The target is an acyl carrier protein from Cyanobacteriota.

Target sequence: MTQDPPNNTTNKSHHTAEEIQLWLLSNIATQMGIEPDEIDIREPLDTYGLDSVQAIILIKKAEKLLGFKLSPMLLWHYPTIASLAERLAEELATSESETFQI

Starting nanobody, numbered sequentially along the chain: EVQLLESGGGEVQPGGSLRLSCAASGFTFSEYIMSWYRQAPGKQREWVSEIEPDGSTFYAESVKGRFTISRDNAKNTLYLQMSSLRAEDTAVYYCAKLVVDEDRYGPDHWGQGTLVTVKP

A model of the two together, with the target as the first chain:
């Protein structure tokens, strides 16, 4: 447990849906070569030309960010940034709960 | 030809249990992601659960902790054990074969569905 709450430590251990949403927006914009303000977080990502290869690349980046395995079908199930961010936050919460079995 | 045949649906009281089965043929079952979907009257078909070739499982949040997906590769059969059933689980449940390749991403083939009714 950390007793000193520096500005950045708490943010790193708490990936909220909003924080994940911002991460997704930045990474998708970079991956697609478009500006973040061109992306509507409620539009299906295939609207912007994201195909299955790009979906798998994004999922692998998210796995590295979050530290656990994700479904390769995740963007089929949650095709918008908003829905995907909410799902990833739920997955993170479940992962943390399972590690506290002792 | 790919065929998926669901069974095991029926009527059940709230809090009850059912086990759904999906018999698969026409493809190498063990190599594919298999999944369950459901469609309630007047609603869009929604994803419920999936199981990977390596045995990894994933669940929609609404069923997590209540449903268990499994597969028997020797029998080419997919299962869904449902427990703590609620009225909102009433739907036609579909078995699906999922694909991930350069040209396809999502359900490739569907079963005909099996009806689950949870009585109020």
């Amino acid at each position: 447990m950390t007793q000193d709450p520096p500005n950045n430590t708490t943010n790193k251990s708490h990936h909220t849906a909003e924080e994940i949403q911002l991460w997704l927006l930045s990474n998708i914009a970079t991956q697609m070569g478009i500006e973040p303000d061109e992306i509507d977080i409620r539009e299906p990502l295939d609207t912007y030309g994201l195909d299955s290869v790009q979906a798998i690349i994004l999922i692998k980046k998210a796995e590295k960010l979050l530290g656990f395995k994700l479904s390769p079908m995740l963007l089929w199930h949650y095709p918008t940034i908003a829905s995907l961010a909410e799902r990833l936050a739920e997955e993170l919460a479940t992962s943390e709960s399972e590690t506290f079995q002792i | 030809e790919v065929q998926l045949l669901e069974s095991g649906g029926g009527e059940v009281q709230p809090g009850g249990s059912l086990r759904l089965s999906c018999a698969a043929s026409g493809f190498t079952f063990s190599e594919y992601i298999m999944s369950w979907y459901r469609q309630a009257p007047g609603k869009q078909r929604e994803w419920v659960s999936e199981i990977e070739p390596d045995g990894s499982t994933f669940y929609a949040e609404s069923v997590k902790g209540r449903f268990t997906i499994s597969r028997d590769n020797a029998k080419n059969t997919l299962y869904l054990q449902m427990s703590s059933l609620r009225a909102e689980d009433t739907a036609v449940y579909y078995c699906a074969k999922l694909v991930v390749d350069e040209d396809r991403y999502g359900p490739d083939h569907w079963g005909q569905g099996t009806l689950v009714t949870v009585k109020p």

Every structure and outcome here is a computed prediction, and none is a laboratory measurement.

## Round 1: Y105Q and G106Y

Both substitutions fall in the binder's CDR3. Y105 lies against target S52, A55, M73, L75 and W76 and hydrogen-bonds to the backbone of P72 and L75, while G106 only grazes M73 and W76.

Against the starting design, predicted binding is much weaker. The variant has no reliable docked position and is dropped. Losing the tyrosine and crowding its neighbour are both plausible causes.

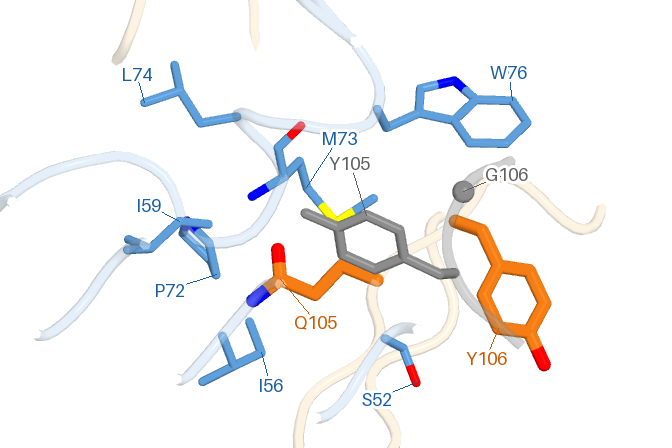
Y105Q and G106Y laid onto the earlier pose near target P72, M73 and W76, with old side chains gray, new ones orange and target residues blue. In every panel, a dashed line is a polar contact in that particular model; a bond that most other predictions lack is treated as absent in the text.

## Round 2: F58Y and E102P

F58, in CDR2, rests on target L70 and S71. E102, in CDR3, makes a backbone hydrogen bond to target S52.

After these substitutions, the binder is predicted to bind more tightly, and both are carried forward. Y58 keeps the same partners, while P102 gives up the hydrogen bond and just brushes target S52 and V53. Binder I33 gains target P72, and V100 loses M73. The contacts do not readily explain the gain, though proline may stiffen the loop.

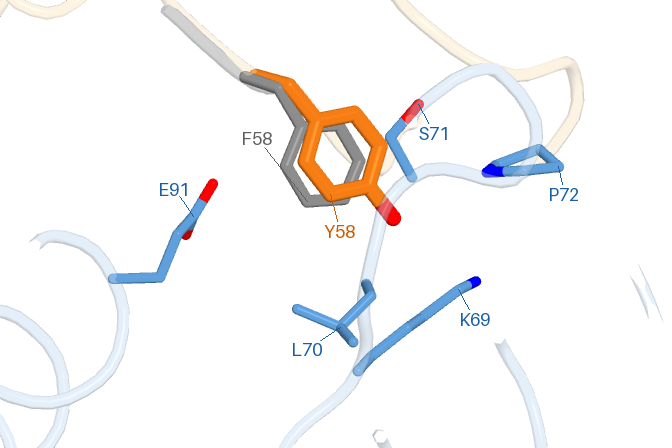
F58Y beside target K69, L70, S71 and P72.

## Round 3: Y58F and Y105I

Y58, on target L70 and S71, reverts to phenylalanine. Y105, seated against target M73, L75 and W76, becomes isoleucine.

For this variant, the predicted strength of binding shrinks sharply. No dependable complex emerges, and the round 2 design stays. I suspect position 105, since the starting design docks with F58.

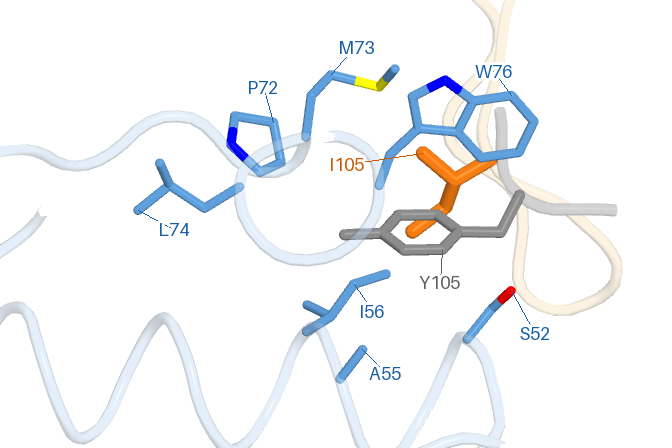
Y105I among target S52, A55, M73 and W76.

## Round 4: I33T, E50Q and E52A

I33, in CDR1, touches target P72 and M73. In CDR2, E50 hydrogen-bonds to target S71 and H77 and touches M73, while E52 forms a salt bridge with K69 and rests on P72.

Once these substitutions are made, the binder is expected to grip far more loosely than the best design so far. Its placement is uncertain. A hydrophobic contact and two charges are altered together, so the blame cannot be divided.

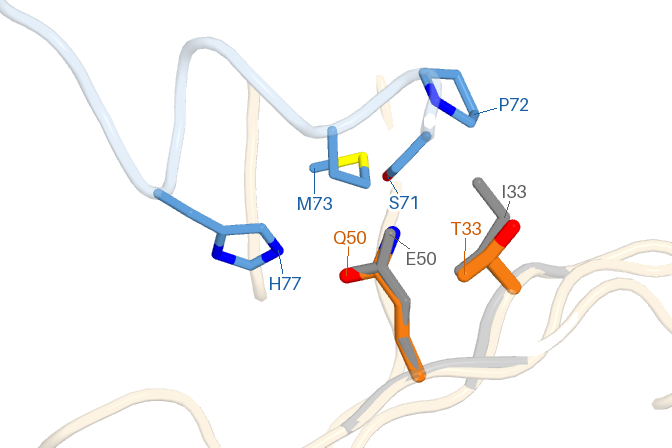
E50Q and I33T laid onto the earlier pose, with target S71, P72, M73 and H77.

## Round 5: E52Y and S56T

Both CDR2 residues face target K69. E52 pairs with its charge and also touches P72, while S56 scarcely reaches it.

Compared with the best design so far, modelled binding is much weaker, with no trustworthy pose. Tyrosine cannot replace the salt bridge, which may be the cause, although S56T is not tested separately.

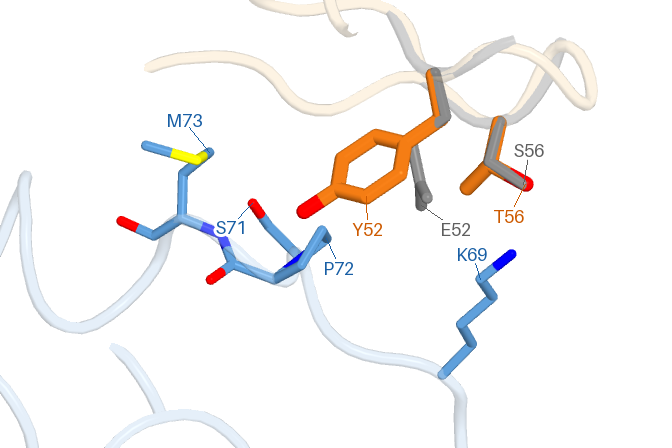
E52Y and S56T laid onto the earlier pose near target K69 and P72.

## Round 6: V100I, R104K and Y105M

In CDR3, V100 touches target I56, R104 has no steady partner, and Y105 spans the target surface from S52 to W76.

After these substitutions, the binder is predicted to bind more loosely, and none is kept. I100 reaches target I56, P72 and M73. M105 contacts target S52, I56, M73 and W76 but lacks the tyrosine's hydrogen bonds, a loss that probably outweighs any added packing.

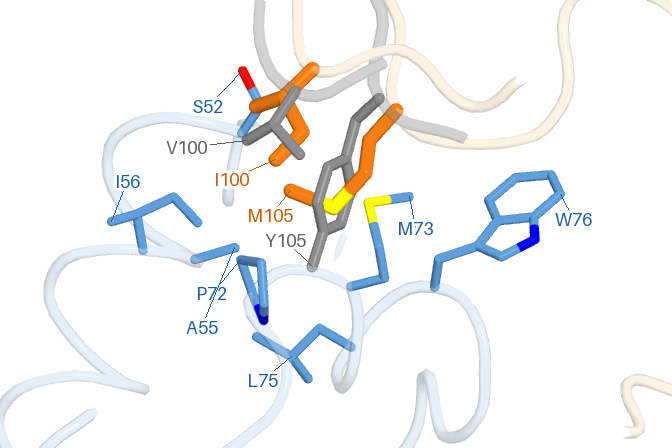
Y105M and V100I with target S52, I56, P72, M73 and W76.

## Round 7: Y59W, V100I and R104K

Y59, in CDR2, hydrogen-bonds through its backbone to target R87. V100 again starts on target I56, and R104 without a lasting contact.

For this variant, the computed strength of binding grows, and all three substitutions are carried forward. W59 keeps the backbone bond, I100 adds target P72 and M73, and K104 remains free. Binder K64 moves from the like charge of target R87 to a hydrogen bond with T94, while I33 loses P72. Better packing and less repulsion could both contribute, but no substitution is isolated. The contrast with round 6 casts suspicion on Y105M.

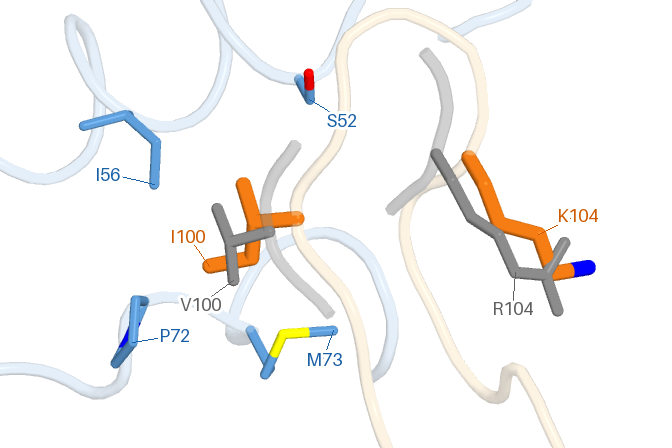
V100I and R104K with target S52, I56, P72 and M73.

## Round 8: I33L, Y58A and G106Q

Each binder CDR takes a substitution. I33 touches target M73, Y58 covers L70 and S71, and G106 sits at the edge of M73 and W76.

With these in place, the binder is expected to hold the target far more loosely than the best design so far. It cannot be placed reliably. Removing the ring at 58 or adding bulk at 106 could be responsible, as could reshaping position 33.

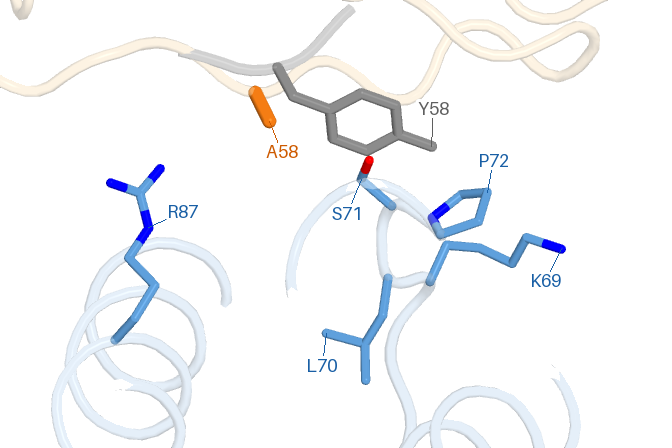
Y58A beside target L70, S71 and P72.

## Round 9: L98M

L98, near the start of CDR3, leans on target M73.

Against the best design so far, L98M gives stronger predicted binding and is kept. M98 still contacts target M73, and binder I33 regains P72. The longer, unbranched side chain may fit more comfortably against the target methionine and let its neighbours settle.

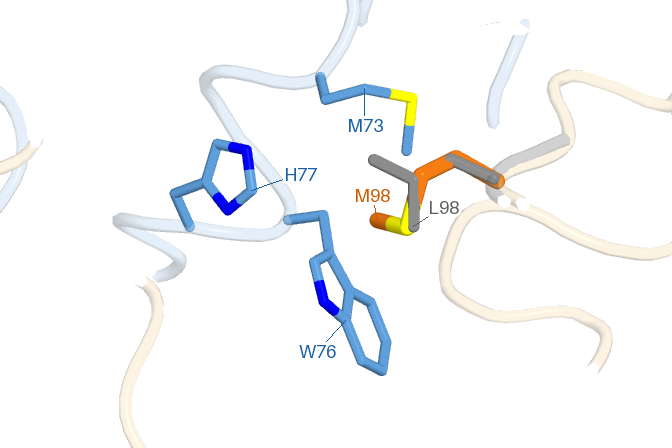
L98M with target M73, W76 and H77.

## Round 10: Y58N, I100L and G106W

Binder Y58 now lies along target L70, S71 and P72. I100 meets target I56, P72 and M73, and G106 skims M73 and W76.

After these substitutions, the binder is predicted to bind far more loosely, and no convincing pose remains. As in round 8, the ring at 58 disappears while 106 grows, so these effects cannot be separated from each other or from I100L.

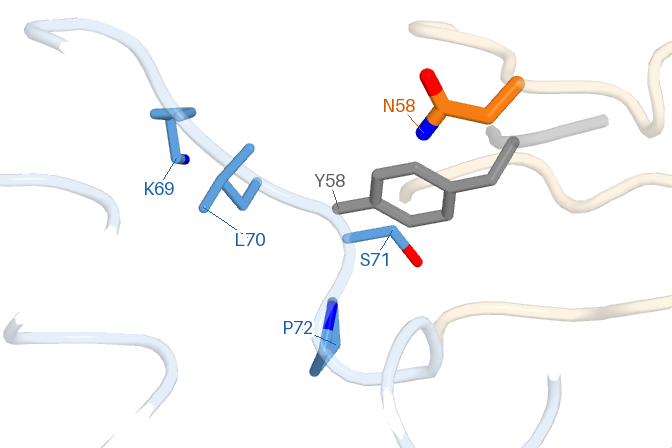
Y58N beside target K69, L70, S71 and P72.

## Round 11: S56E and P102D

Both binder residues are peripheral, with S56 just reaching target K69 and P102 just reaching target S52.

For this variant, the modelled strength of binding falls steeply. Docking becomes uncertain, although a glutamate near a lysine might look attractive. Such light contacts do not explain the loss. Altered loop shape or excess negative charge beside the binder's existing acidic residues might.

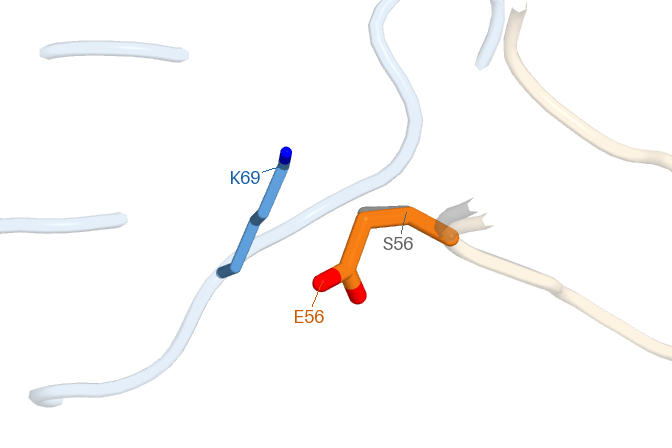
S56E laid onto the earlier pose beside target K69.

## Round 12: Y105I

Only Y105 changes. It contacts target S52, A55, M73, L75 and W76 and bonds to the backbone of P72 and L75.

Once Y105I is made, the binder is expected to grip far more loosely than the best design so far. I105 retains only target M73, and binder W47 loses its hydrogen bond to H77. A new backbone bond from P102 to target S52 does not compensate. Isoleucine appears too short to fill this site, and it has no hydroxyl.

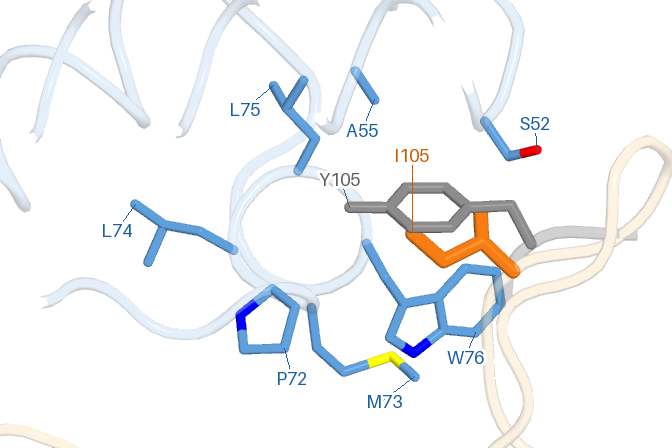
Y105I with target P72, M73, L75 and W76.

## Round 13: Y105M

The same tyrosine, with its broad packing and its bonds to the target backbone, now becomes methionine.

Relative to the best design so far, predicted binding is weaker. M105 reaches target S52, I56, M73 and W76 without the hydrogen bonds, and binder I33 loses P72. The penalty is milder than with isoleucine, probably because a long, flexible chain recovers part of the ring's packing.

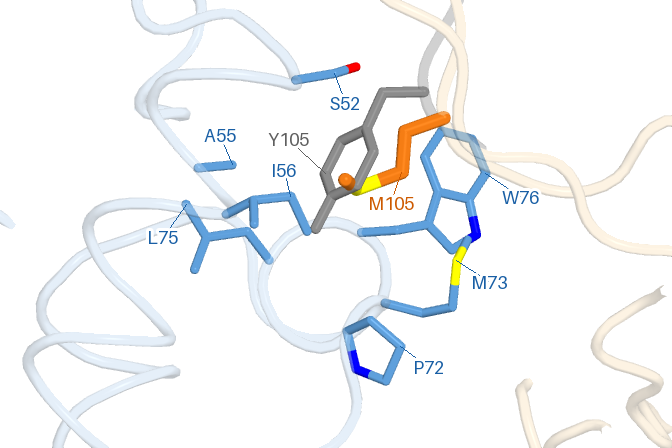
Y105M with target S52, I56, M73 and W76.

## Round 14: Y58F

This removes the hydroxyl from the CDR2 ring that lies on target L70, S71 and P72.

After Y58F, the binder is predicted to bind about as before, and Y58 stays. F58 contacts target K69, L70 and S71, and binder S56 settles against K69. The hydroxyl seems dispensable. That hints that E102P drove the gain in round 2, though the surrounding sequence has since changed.

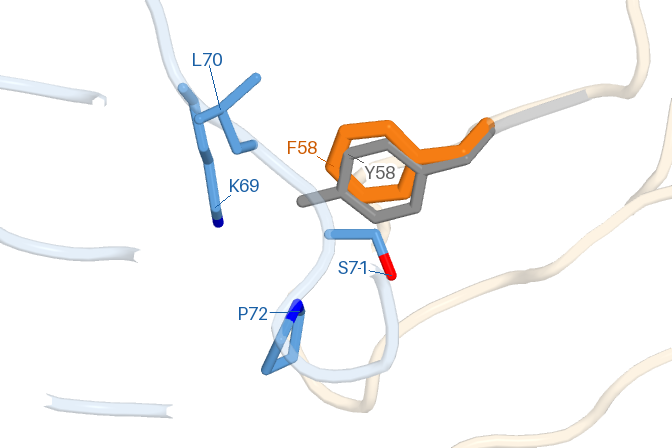
Y58F beside target K69, L70, S71 and P72.

## Round 15: D54Y, S56Q and G106I

In CDR2, D54 and S56 make only glancing contact with target K69. G106 is similarly marginal at target M73 and W76.

For this variant, the computed strength of binding shrinks greatly, leaving no well-defined complex. All three side chains grow, so crowding is plausible. Glycine may also allow a CDR3 backbone shape that isoleucine resists.

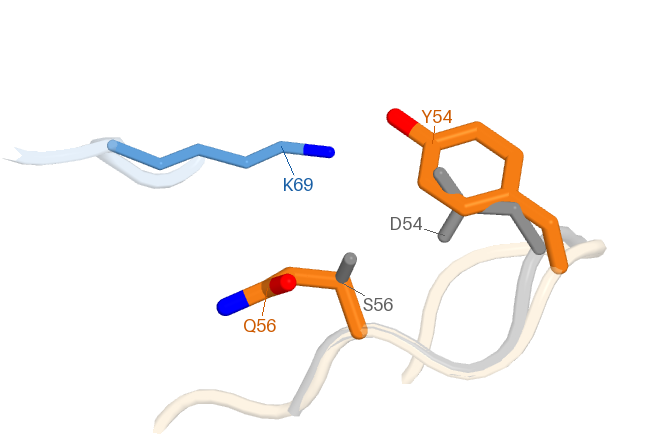
D54Y and S56Q laid onto the earlier pose beside target K69.

## Round 16: I33P, Y58I and G106Y

Binder I33 rests on target P72 and M73, Y58 runs along L70 to P72, and G106 lightly touches M73 and W76.

With these substitutions, the binder is expected to hold on far more loosely than the best design so far. Its position is unresolved. Proline could distort CDR1, and once again the loss of the ring at 58 accompanies a bulky residue at 106.

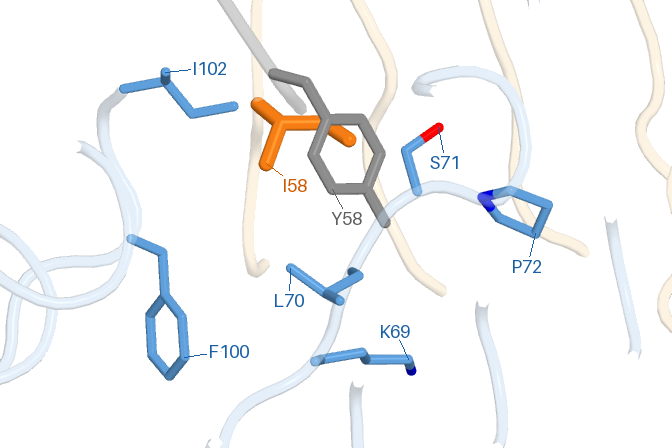
Y58I with target K69, L70, S71 and P72.

## Round 17: E50N and E52L

Binder E50 hydrogen-bonds to target S71 and H77, and E52 forms the salt bridge with target K69.

Set against the best design so far, predicted binding is much weaker, with no credible docking. Asparagine may be too short to keep the hydrogen bonds, and leucine cannot pair with lysine. Together with rounds 4 and 5, this suggests that the acidic pair matters, although neither residue is ever changed alone.

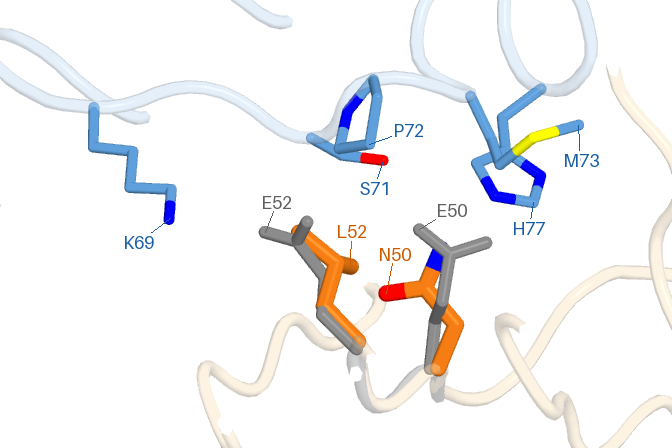
E50N and E52L laid onto the earlier pose, with target K69, S71 and H77.

## Round 18: M98T

Binder M98, which lies against target M73, becomes a small, polar, branched residue.

After M98T, the binder is predicted to bind far more loosely. T98 still touches target M73, but binder I33 loses P72 and Y105 loses its bond to the L75 backbone. With methionine ahead of leucine and threonine far behind, this position seems to need hydrophobic reach that supports the surrounding contacts.

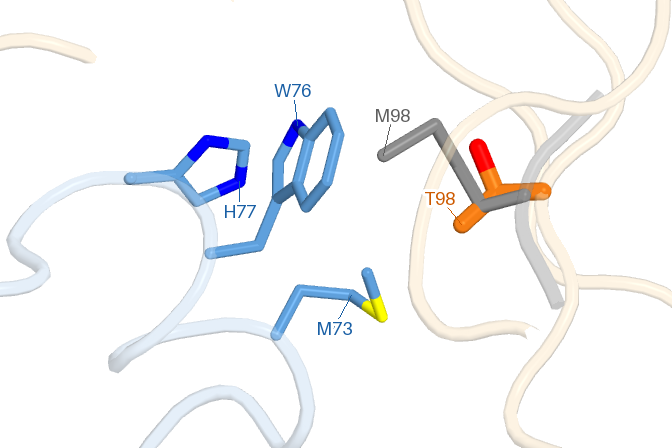
M98T with target M73, W76 and H77.

## The final design

The best design overall comes from round 9. It carries F58Y, Y59W, L98M, V100I, E102P and R104K, and is predicted to bind far more strongly than the start, with a confidently modelled interface.

Final sequence: EVQLLESGGGEVQPGGSLRLSCAASGFTFSEYIMSWYRQAPGKQREWVSEIEPDGSTYWAESVKGRFTISRDNAKNTLYLQMSSLRAEDTAVYYCAKMVIDPDKYGPDHWGQGTLVTVKP

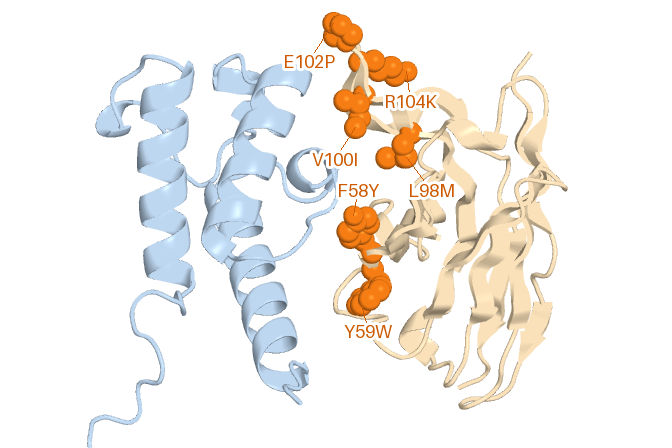
The whole final complex, with the target pale blue, the binder pale orange and the side chains that differ from the start as orange spheres.

## What this target wants

The predictions favor a binder that surrounds target P72, M73 and W76 with hydrophobic side chains. The clearest evidence is for tyrosine at binder position 105, which combines broad packing with bonds to the target backbone, and for methionine at 98. Isoleucines at 33 and 100 complete this patch, though neither is tested alone.

Alongside it, they favor an aromatic ring at 58, either tyrosine or phenylalanine, over target L70 and S71. They also favor keeping binder E50 for target S71 and H77, and E52 for K69. Framework Y37 and W47 hydrogen-bond to target W76 and H77 respectively, but are never varied.

The changes to avoid are replacing Y105 and putting a short polar residue at 98. Removing the CDR2 glutamates or the ring at 58, or enlarging S56 or G106, also always accompanies much weaker predicted binding, though only ever in combination with other substitutions.